# Editing a nanobody against a bacterial STAS domain

The starting design was a nanobody that sat with its CDR3 loop along a strand of the target, a bacterial STAS domain-containing protein. All structures and binding effects described here were computed, not measured.

Target sequence: MAEITAGSTVRSRSVGDMAIVYAGDYLNKLSGERIERECRRQLEAGCRALVINFRETELVNSIGISILLGVIDAAESTGAQLIFSDVNQQTVQLFEMLGLTRHVALARDEQEALATLREFASVPGAAGH

Starting nanobody: QVQLQESGGGLVQPGGSLRLSCAASGLTFRTYTMGWFRQAPGKEREFVAMITLSGGRTDYADSVKGRFTISRDNGKNTVYLQMDSLKPEDTAVYYCAAGRYLSPSLFKTSSNYSWGQGTQVTVSS

Predicted complex (target, then binder):
């Protein structure tokens, strides 16, 4: 238990009213709980958009999946937009099989995710584009 | 849940035009990539066109490039497929699809779409 709780520090950064949380190489119970805590902190602080960046993530287990579903629900509850970026092909297939892709958008990379979120949050005028 | 309803199909002569519409409900439309697929009798459903929400990027199957144009109206929660210079080979049921894949490569290789009921397009003399 102690060794499990001594895992990597969750990295995050703010970009305007958006936040990016970086997932580690293995998303499991311990690392997933750290990611969830940081995501909830950002949402409670009022971020309007959240990106989880999976560039360093090689593997996600079933507990990690359950935690990600909890983050999806939290973002929906606050009205924040949520995107997953840099998800490798194996993990995309896993997310598809387990139905996550019905609930969260996937972007190729962080830049695309942020560009998309800016288009949502900051379109001036009455038109939807 | 997400509901997609296609309309605008019909019978048309070769060289003619049709405009398909897909009205969406039960979703935050502007967060979805929208696309069209088609299925001819005895064939697998195939990709036709897609349009992303970011910057209005579009992509098309090679067989329809230059003849078909996809567009969207986020104010009406509607995606359109303008089909010009129609050929008998375009005869198929056309399905609207919605997915949360923000890039063409992810959208085209996905299997997790919300689907419409389909609308028949028949191109014959």
């Amino acid at each position: 238990m102690a060794e499990i709780t001594a895992g990597s520090t969750v990295r995050s950064r703010s970009v305007g009213d958006m936040a990016i949380v970086y997932a580690g190489d293995y998303l499991n119970k311990l690392s997933g709980e750290r990611i969830e805590r940081e995501c909830r902190r950002q949402l409670e602080a009022g971020c309007r958009a959240l990106v989880i960046n999976f560039r360093e993530t090689e593997l996600v287990n079933s507990i990690g999946i359950s935690i990600l579903l909890g983050v999806i629900d939290a973002a929906e509850s606050t009205g924040a937009q949520l995107i997953f970026s840099d998800v490798n092909q194996q993990t995309v297939q896993l997310f598809e099989m387990l139905g996550l892709t019905r609930h969260v958008a996937l972007a190729r990379d962080e830049q695309e995710a942020l560009a998309t979120l800016r288009e949502f949050a900051s379109v001036p005028g009455a038109a939807g584009h | 849940q997400v509901q997609l309803q296609e309309s605008g199909g019909g019978l048309v002569q070769p060289g003619g035009s049709l405009r398909l519409s897909c009205a969406a409900s039960g979703l935050t439309f502007r967060t979805y990539t929208m696309g069209w697929f088609r299925q001819a009798p005895g064939k697998e459903r195939e990709f036709v066109a897609m349009i992303t929400l970011s910057g209005g990027r579009t992509d098309y199957a090679d067989s329809v490039k230059g003849r078909f144009t996809i567009s969207r109206d986020n104010g009406k929660n509607t995606v359109y497929l303008q089909m010009d210079s129609l050929k008998p080979e375009d005869t198929a049921v056309y399905y609207c699809a919605a997915g949360r894949y923000l890039s063409p490569s992810l959208f085209k290789t996905s299997s997790n779409y919300s689907w419409g009921q389909g609308t028949q397009v028949t191109v014959s003399s």

Residues are numbered sequentially along each chain. In CDR3, R100 and L102 made backbone hydrogen bonds to target L106, while Y101, S110 and N112 hydrogen-bonded around target E96 and T101. T31 in CDR1 and L53 in CDR2 rested against target F120, and binder R57 formed a salt bridge with target E112.

Each mutant was built from and compared with the template, the best design up to that point. Edits always refer to the binder.

## S103T

S103 in CDR3 grazed target R108 and E112. Adding a methyl group was predicted to be deleterious, and the mutant had no reliable pose. Threonine's branch may have suited this version of the loop poorly.

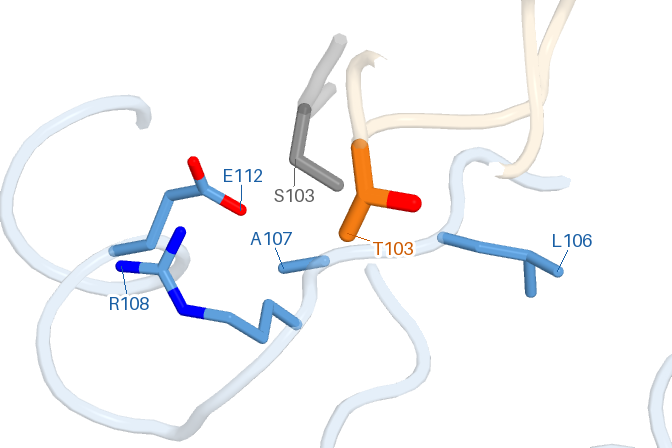
S103T on the template's pose near target R108 and E112, with the old side chain gray, the new one orange and the target blue. These views use one predicted model apiece and draw its polar contacts as dashes; a bond that most other predictions lack is treated as absent in the text.

## N112K

N112 in CDR3 hydrogen-bonded to target T101 and the backbone of target E96. The lysine mutant was a poorer predicted binder and could not be placed with confidence. A long, charged side chain probably could not reproduce the short amide's bonds.

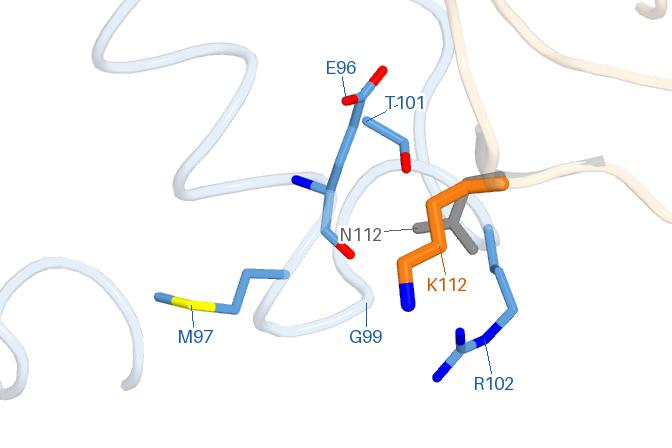
N112K on the template's pose near target E96 and T101.

## L53W+S54R+G55S+L106E

In CDR2, L53 leaned on target T116 and F120, while S54 and G55 brushed target E119. Binder L106 in CDR3 met target L106. Together the edits were expected to reduce affinity, and the pose became uncertain. A charge against the target's leucine is one possible cause among several.

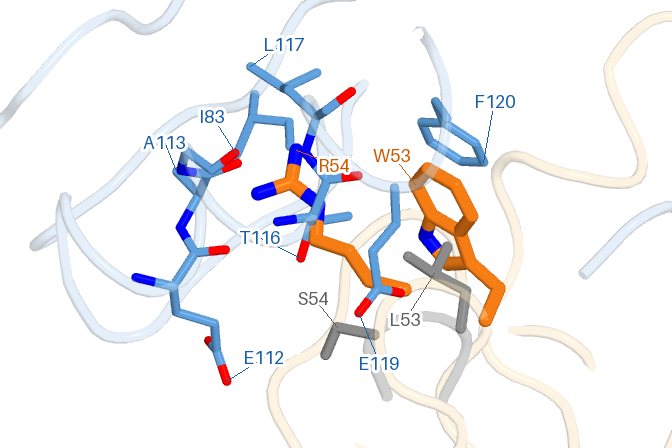
L53W and S54R on the template's pose near target T116, E119 and F120.

## L53K+G55N+S103K+S111N

Besides L53 at target T116 and F120, this mutant changed light contacts: G55 at target E119, S103 at target R108 and E112, and CDR3's S111 at target E96. The set was expected to hurt, and no dependable pose emerged. The edits' separate effects could not be untangled.

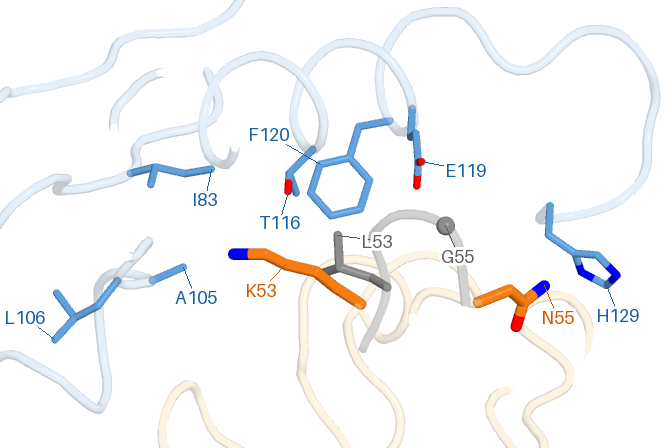
L53K and G55N on the template's pose near target T116, E119 and F120.

## L102F

L102 in CDR3 nestled among target I83, A105, L106, A107, E112 and T116. Phenylalanine made a poorer predicted binder with no settled position. Its rigid ring may have been too large to fit while preserving the backbone pairing.

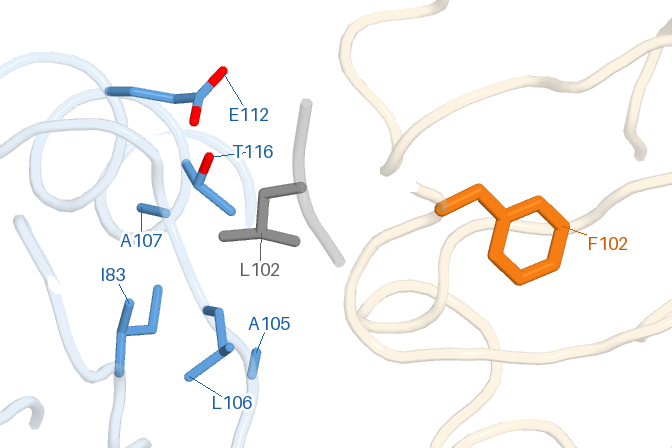
L102F on the template's pose near target I83, A105 and T116.

## G55D

G55 in CDR2 only skimmed target E119. Aspartate was expected to enhance affinity greatly, and this mutant became the template.

D55 itself made no lasting target contact. Elsewhere, binder S111 gained a hydrogen bond to target E96, and binder N112 settled against the same residue. Binder L53 left target T116 and F120, and binder Y101 lost its bond to target T101. The benefit was probably indirect, perhaps through a change in CDR2's shape.

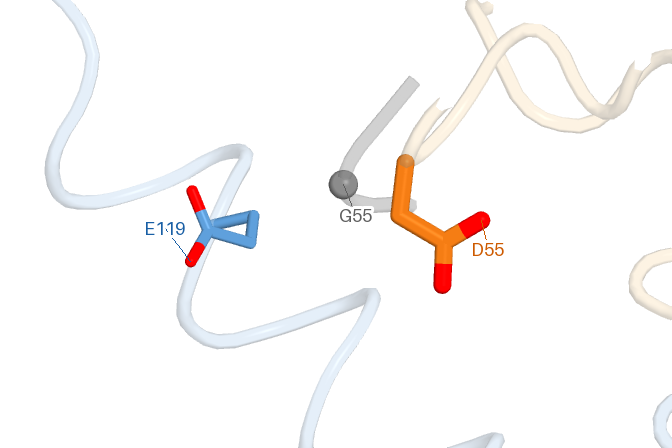
G55D beside target E119.

## T28A+L102F+S103T+S110R

T28 in CDR1 had no persistent contact. In CDR3, L102 occupied the patch around target I83, S103 grazed target R108 and E112, and S110 hydrogen-bonded to target E96. The combination was predicted to be strongly deleterious and gave no trustworthy pose. L102F and S103T had each been unfavorable alone, but neither was isolated here.

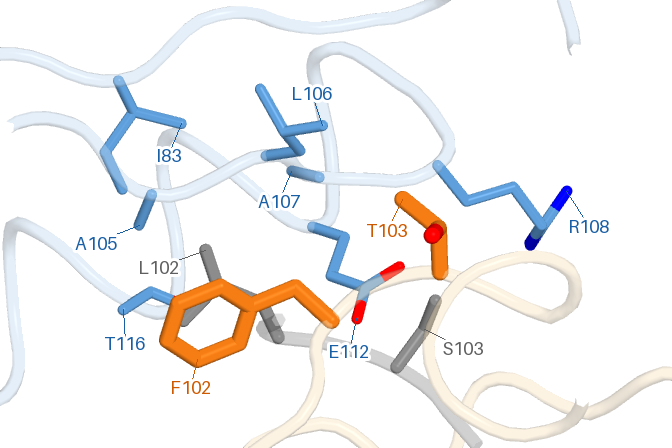
L102F and S103T near target I83, R108 and E112.

## F29T+L102I+S103T+P104L

F29 in CDR1 lay against target Q81. In CDR3, L102 sat by target I83, S103 lightly met target R108 and E112, and P104 made no steady contact. This mutant was a better predicted binder and became the template, with D55 retained.

I102 kept leucine's contacts and also reached target A105. T103 fitted against target R108 and E112, hydrogen-bonding to the backbone of the first and to the second. Binder S105 gained a bond to target R108, and binder R100 one to the backbone of target H103. T29 only brushed target Q81, and L104 stayed clear of the target.

Since S103T alone had been predicted to hurt, its effect apparently depended on context. Replacing the neighboring proline may have freed the loop, though no single edit can take the credit.

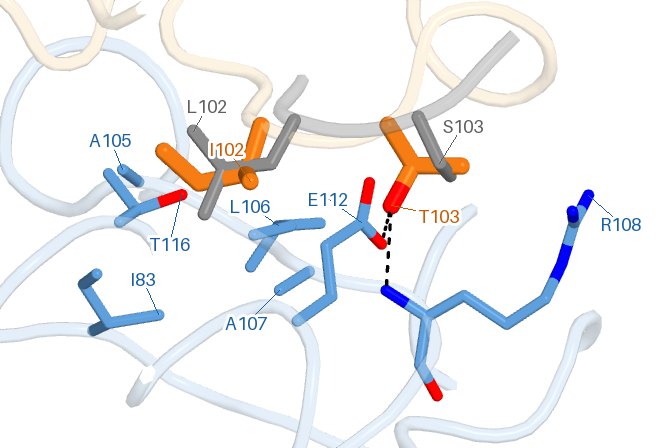
L102I and S103T near target A105, R108 and E112.

## T31V

T31 in CDR1 touched target A105 and F120. Swapping its hydroxyl for a methyl was expected to reduce affinity sharply.

V31 lost steady contact, and binder Y32 moved against target A105, T116 and F120. Binder R30 left target F120, while CDR3 lost contacts at target A107 and E96. The hydroxyl may have helped hold CDR1 in shape.

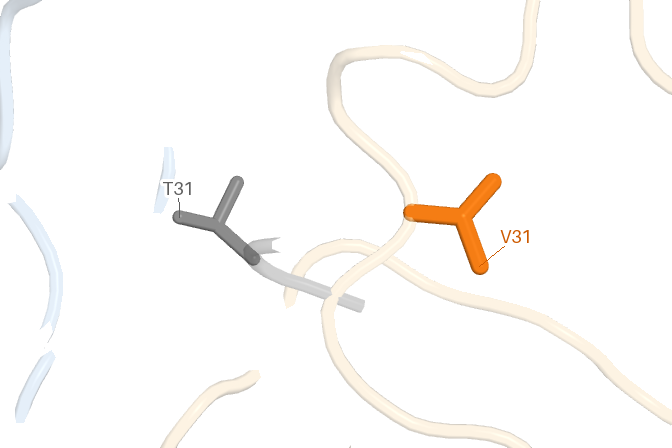
T31V, with the template laid onto the mutant's pose and no target residue close enough to draw.

## S105P

S105 in CDR3 hydrogen-bonded to target R108. Proline was expected to hurt badly, and the binder's placement became unreliable. Proline lacks the hydroxyl and restricts the backbone, and either could have mattered.

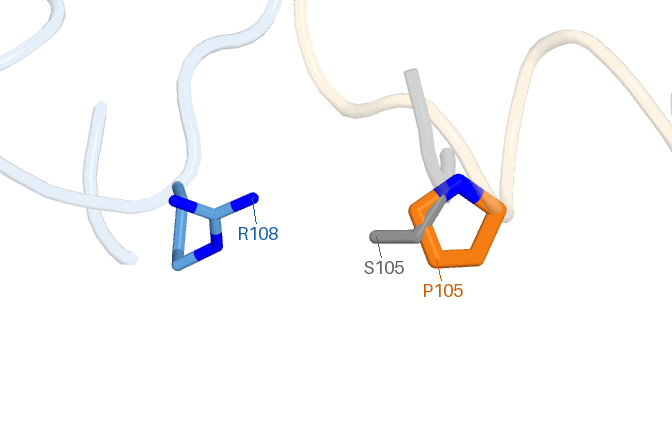
S105P beside target R108.

## Y32K

Y32 in CDR1 made only glancing contact with target R102. The lysine mutant was a far poorer predicted binder, without a credible pose. A positive charge near that arginine may have been unwelcome, or the ring may have supported the binder's own loops.

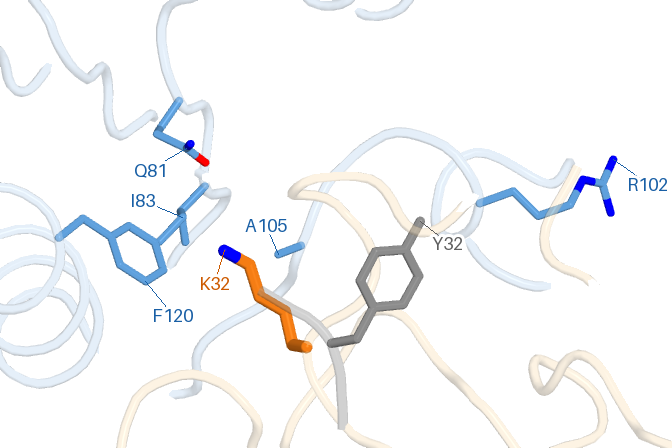
Y32K on the template's pose near target R102, A105 and F120.

## R30G

R30 in CDR1 rested on target F120. Glycine was predicted to be highly deleterious and left the pose unresolved. Removing the side chain probably both uncovered the aromatic ring and loosened the loop.

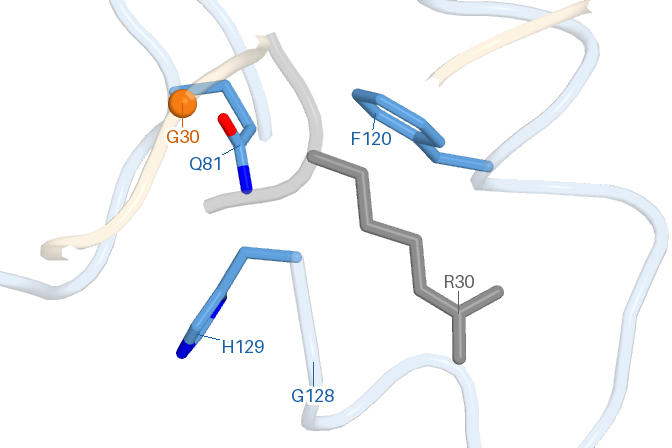
R30G on the template's pose near target F120.

## S105W

Here S105, the hydrogen-bond partner of target R108, became tryptophan. The edit was expected to reduce affinity greatly, and no convincing pose remained. Together with the proline result, this suggested a need for a small polar side chain.

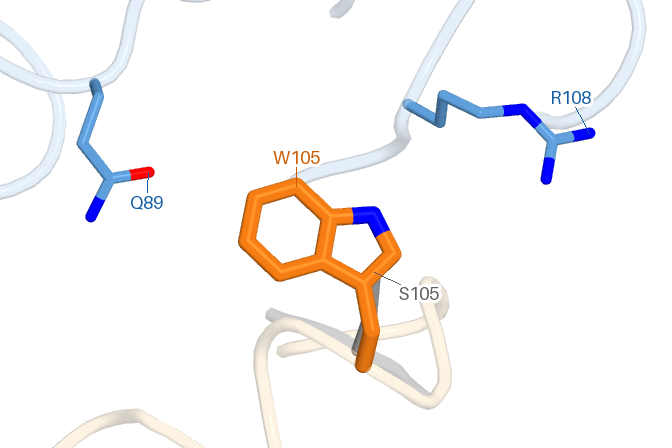
S105W near target Q89 and R108.

## T103A

T103 lay against target R108 and E112 and hydrogen-bonded to both. Alanine was expected to hurt.

A103 touched target A107 and R108 and made a backbone bond to target L106, but threonine's hydrogen bonds were gone. So were binder S105's bond to target R108 and binder I102's side-chain contact with target L106. In this version of the loop, threonine seemed to steady its neighbors too.

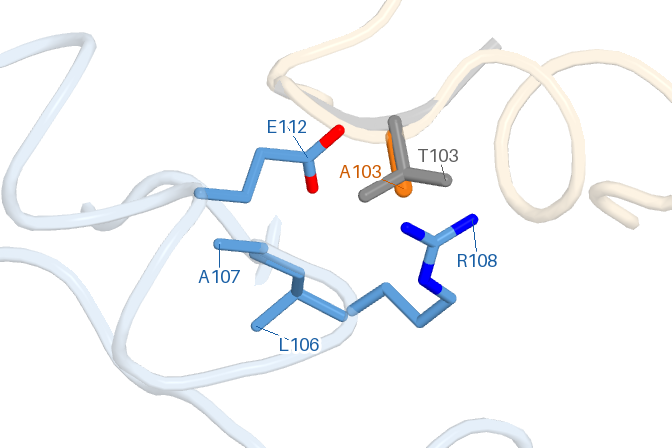
T103A near target A107, R108 and E112.

## T29H

T29 in CDR1 just reached target Q81. Histidine gave a much poorer predicted binder. H29 made the same faint contact, while distant binder S105 lost its bond to target R108. These contacts do little to explain so large a drop.

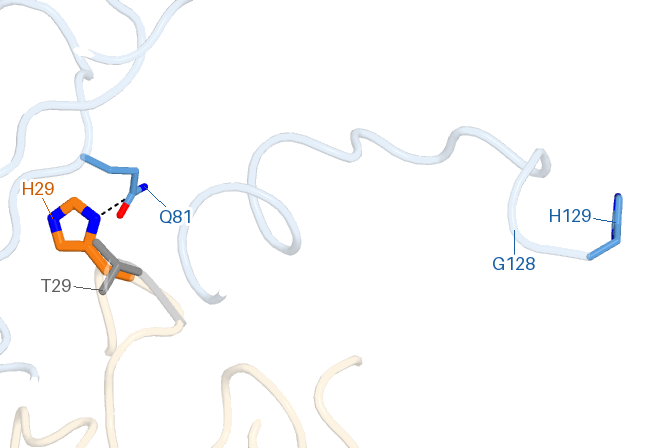
T29H near target Q81.

## R30Y+R57G+R100S+I102M

R30 touched target F120, and R57 paired with target E112. R100 ran along target R102 to A105, and I102 filled the patch by target I83, both bonding to the backbone of target L106. Replacing them all was predicted to be severely deleterious, and the pose was no longer dependable. So much of the interface changed that no single edit could be blamed.

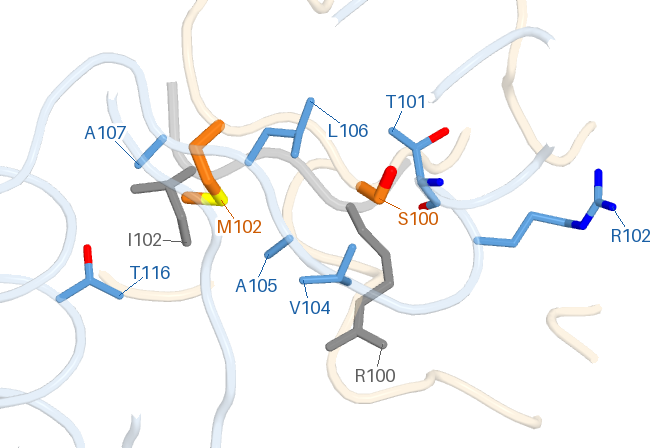
R100S and I102M on the template's pose near target V104, A105 and L106.

## T29F

This edit restored the original phenylalanine in place of T29, which had grazed target Q81. It was expected to reduce affinity substantially, and the mutant could not be positioned reliably. Earlier templates had accommodated F29, so the preference for a small residue may have depended on the remodelled CDR3.

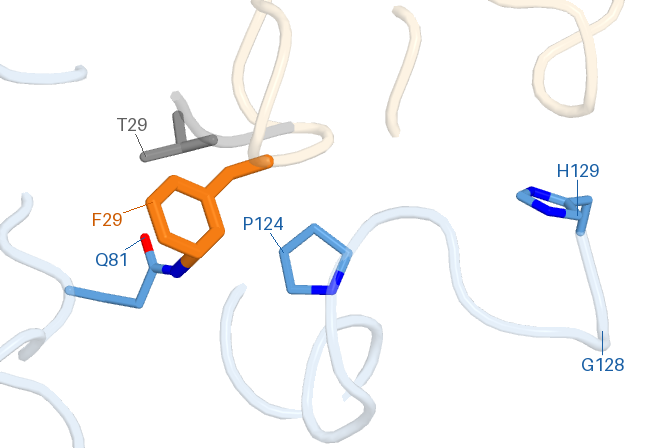
T29F near target Q81.

## What this target wants

The best design carried F29T+G55D+L102I+S103T+P104L. It was a far better predicted binder than the start, with a confidently modelled interface.

Final nanobody: QVQLQESGGGLVQPGGSLRLSCAASGLTTRTYTMGWFRQAPGKEREFVAMITLSDGRTDYADSVKGRFTISRDNGKNTVYLQMDSLKPEDTAVYYCAAGRYITLSLFKTSSNYSWGQGTQVTVSS

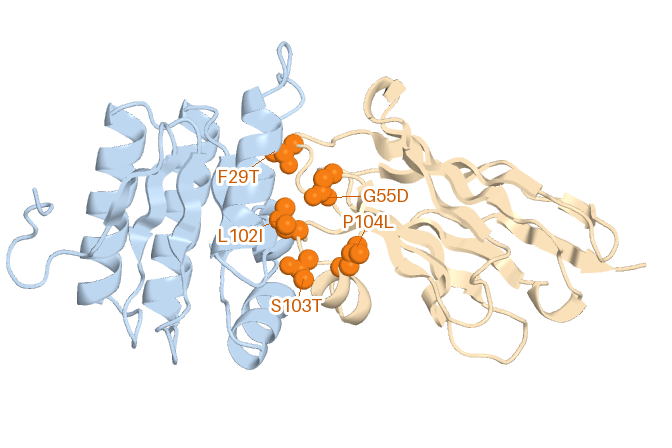
The final complex, with the target pale blue, the binder pale orange and the side chains that differ from the start as orange spheres.

The predictions favor a CDR3 that pairs with the backbone of target L106 through binder positions 100 and 102. Position 102 suits a branched aliphatic side chain, leucine or isoleucine, against target I83, A105 and A107. Beside it, small hydroxyl-bearing residues, T103 and S105 in the final loop, engage target R108 and E112, with binder R57 adding a salt bridge to the latter. Binder Y101, S111 and N112 supply polar partners for target E96 and T101, while binder R30, T31 and S54 cover target F120.

The predictions also favor aspartate at binder position 55 and, in the final design, threonine at 29, despite little or no direct contact. They argue against phenylalanine at 102, proline or tryptophan at 105, lysine at 32 or 112, glycine at 30, valine at 31, and rings at 29 once CDR3 has been remodelled. Edits within CDR3 are best judged together, since threonine at 103 was disfavored in the starting loop and favored over alanine in the final one.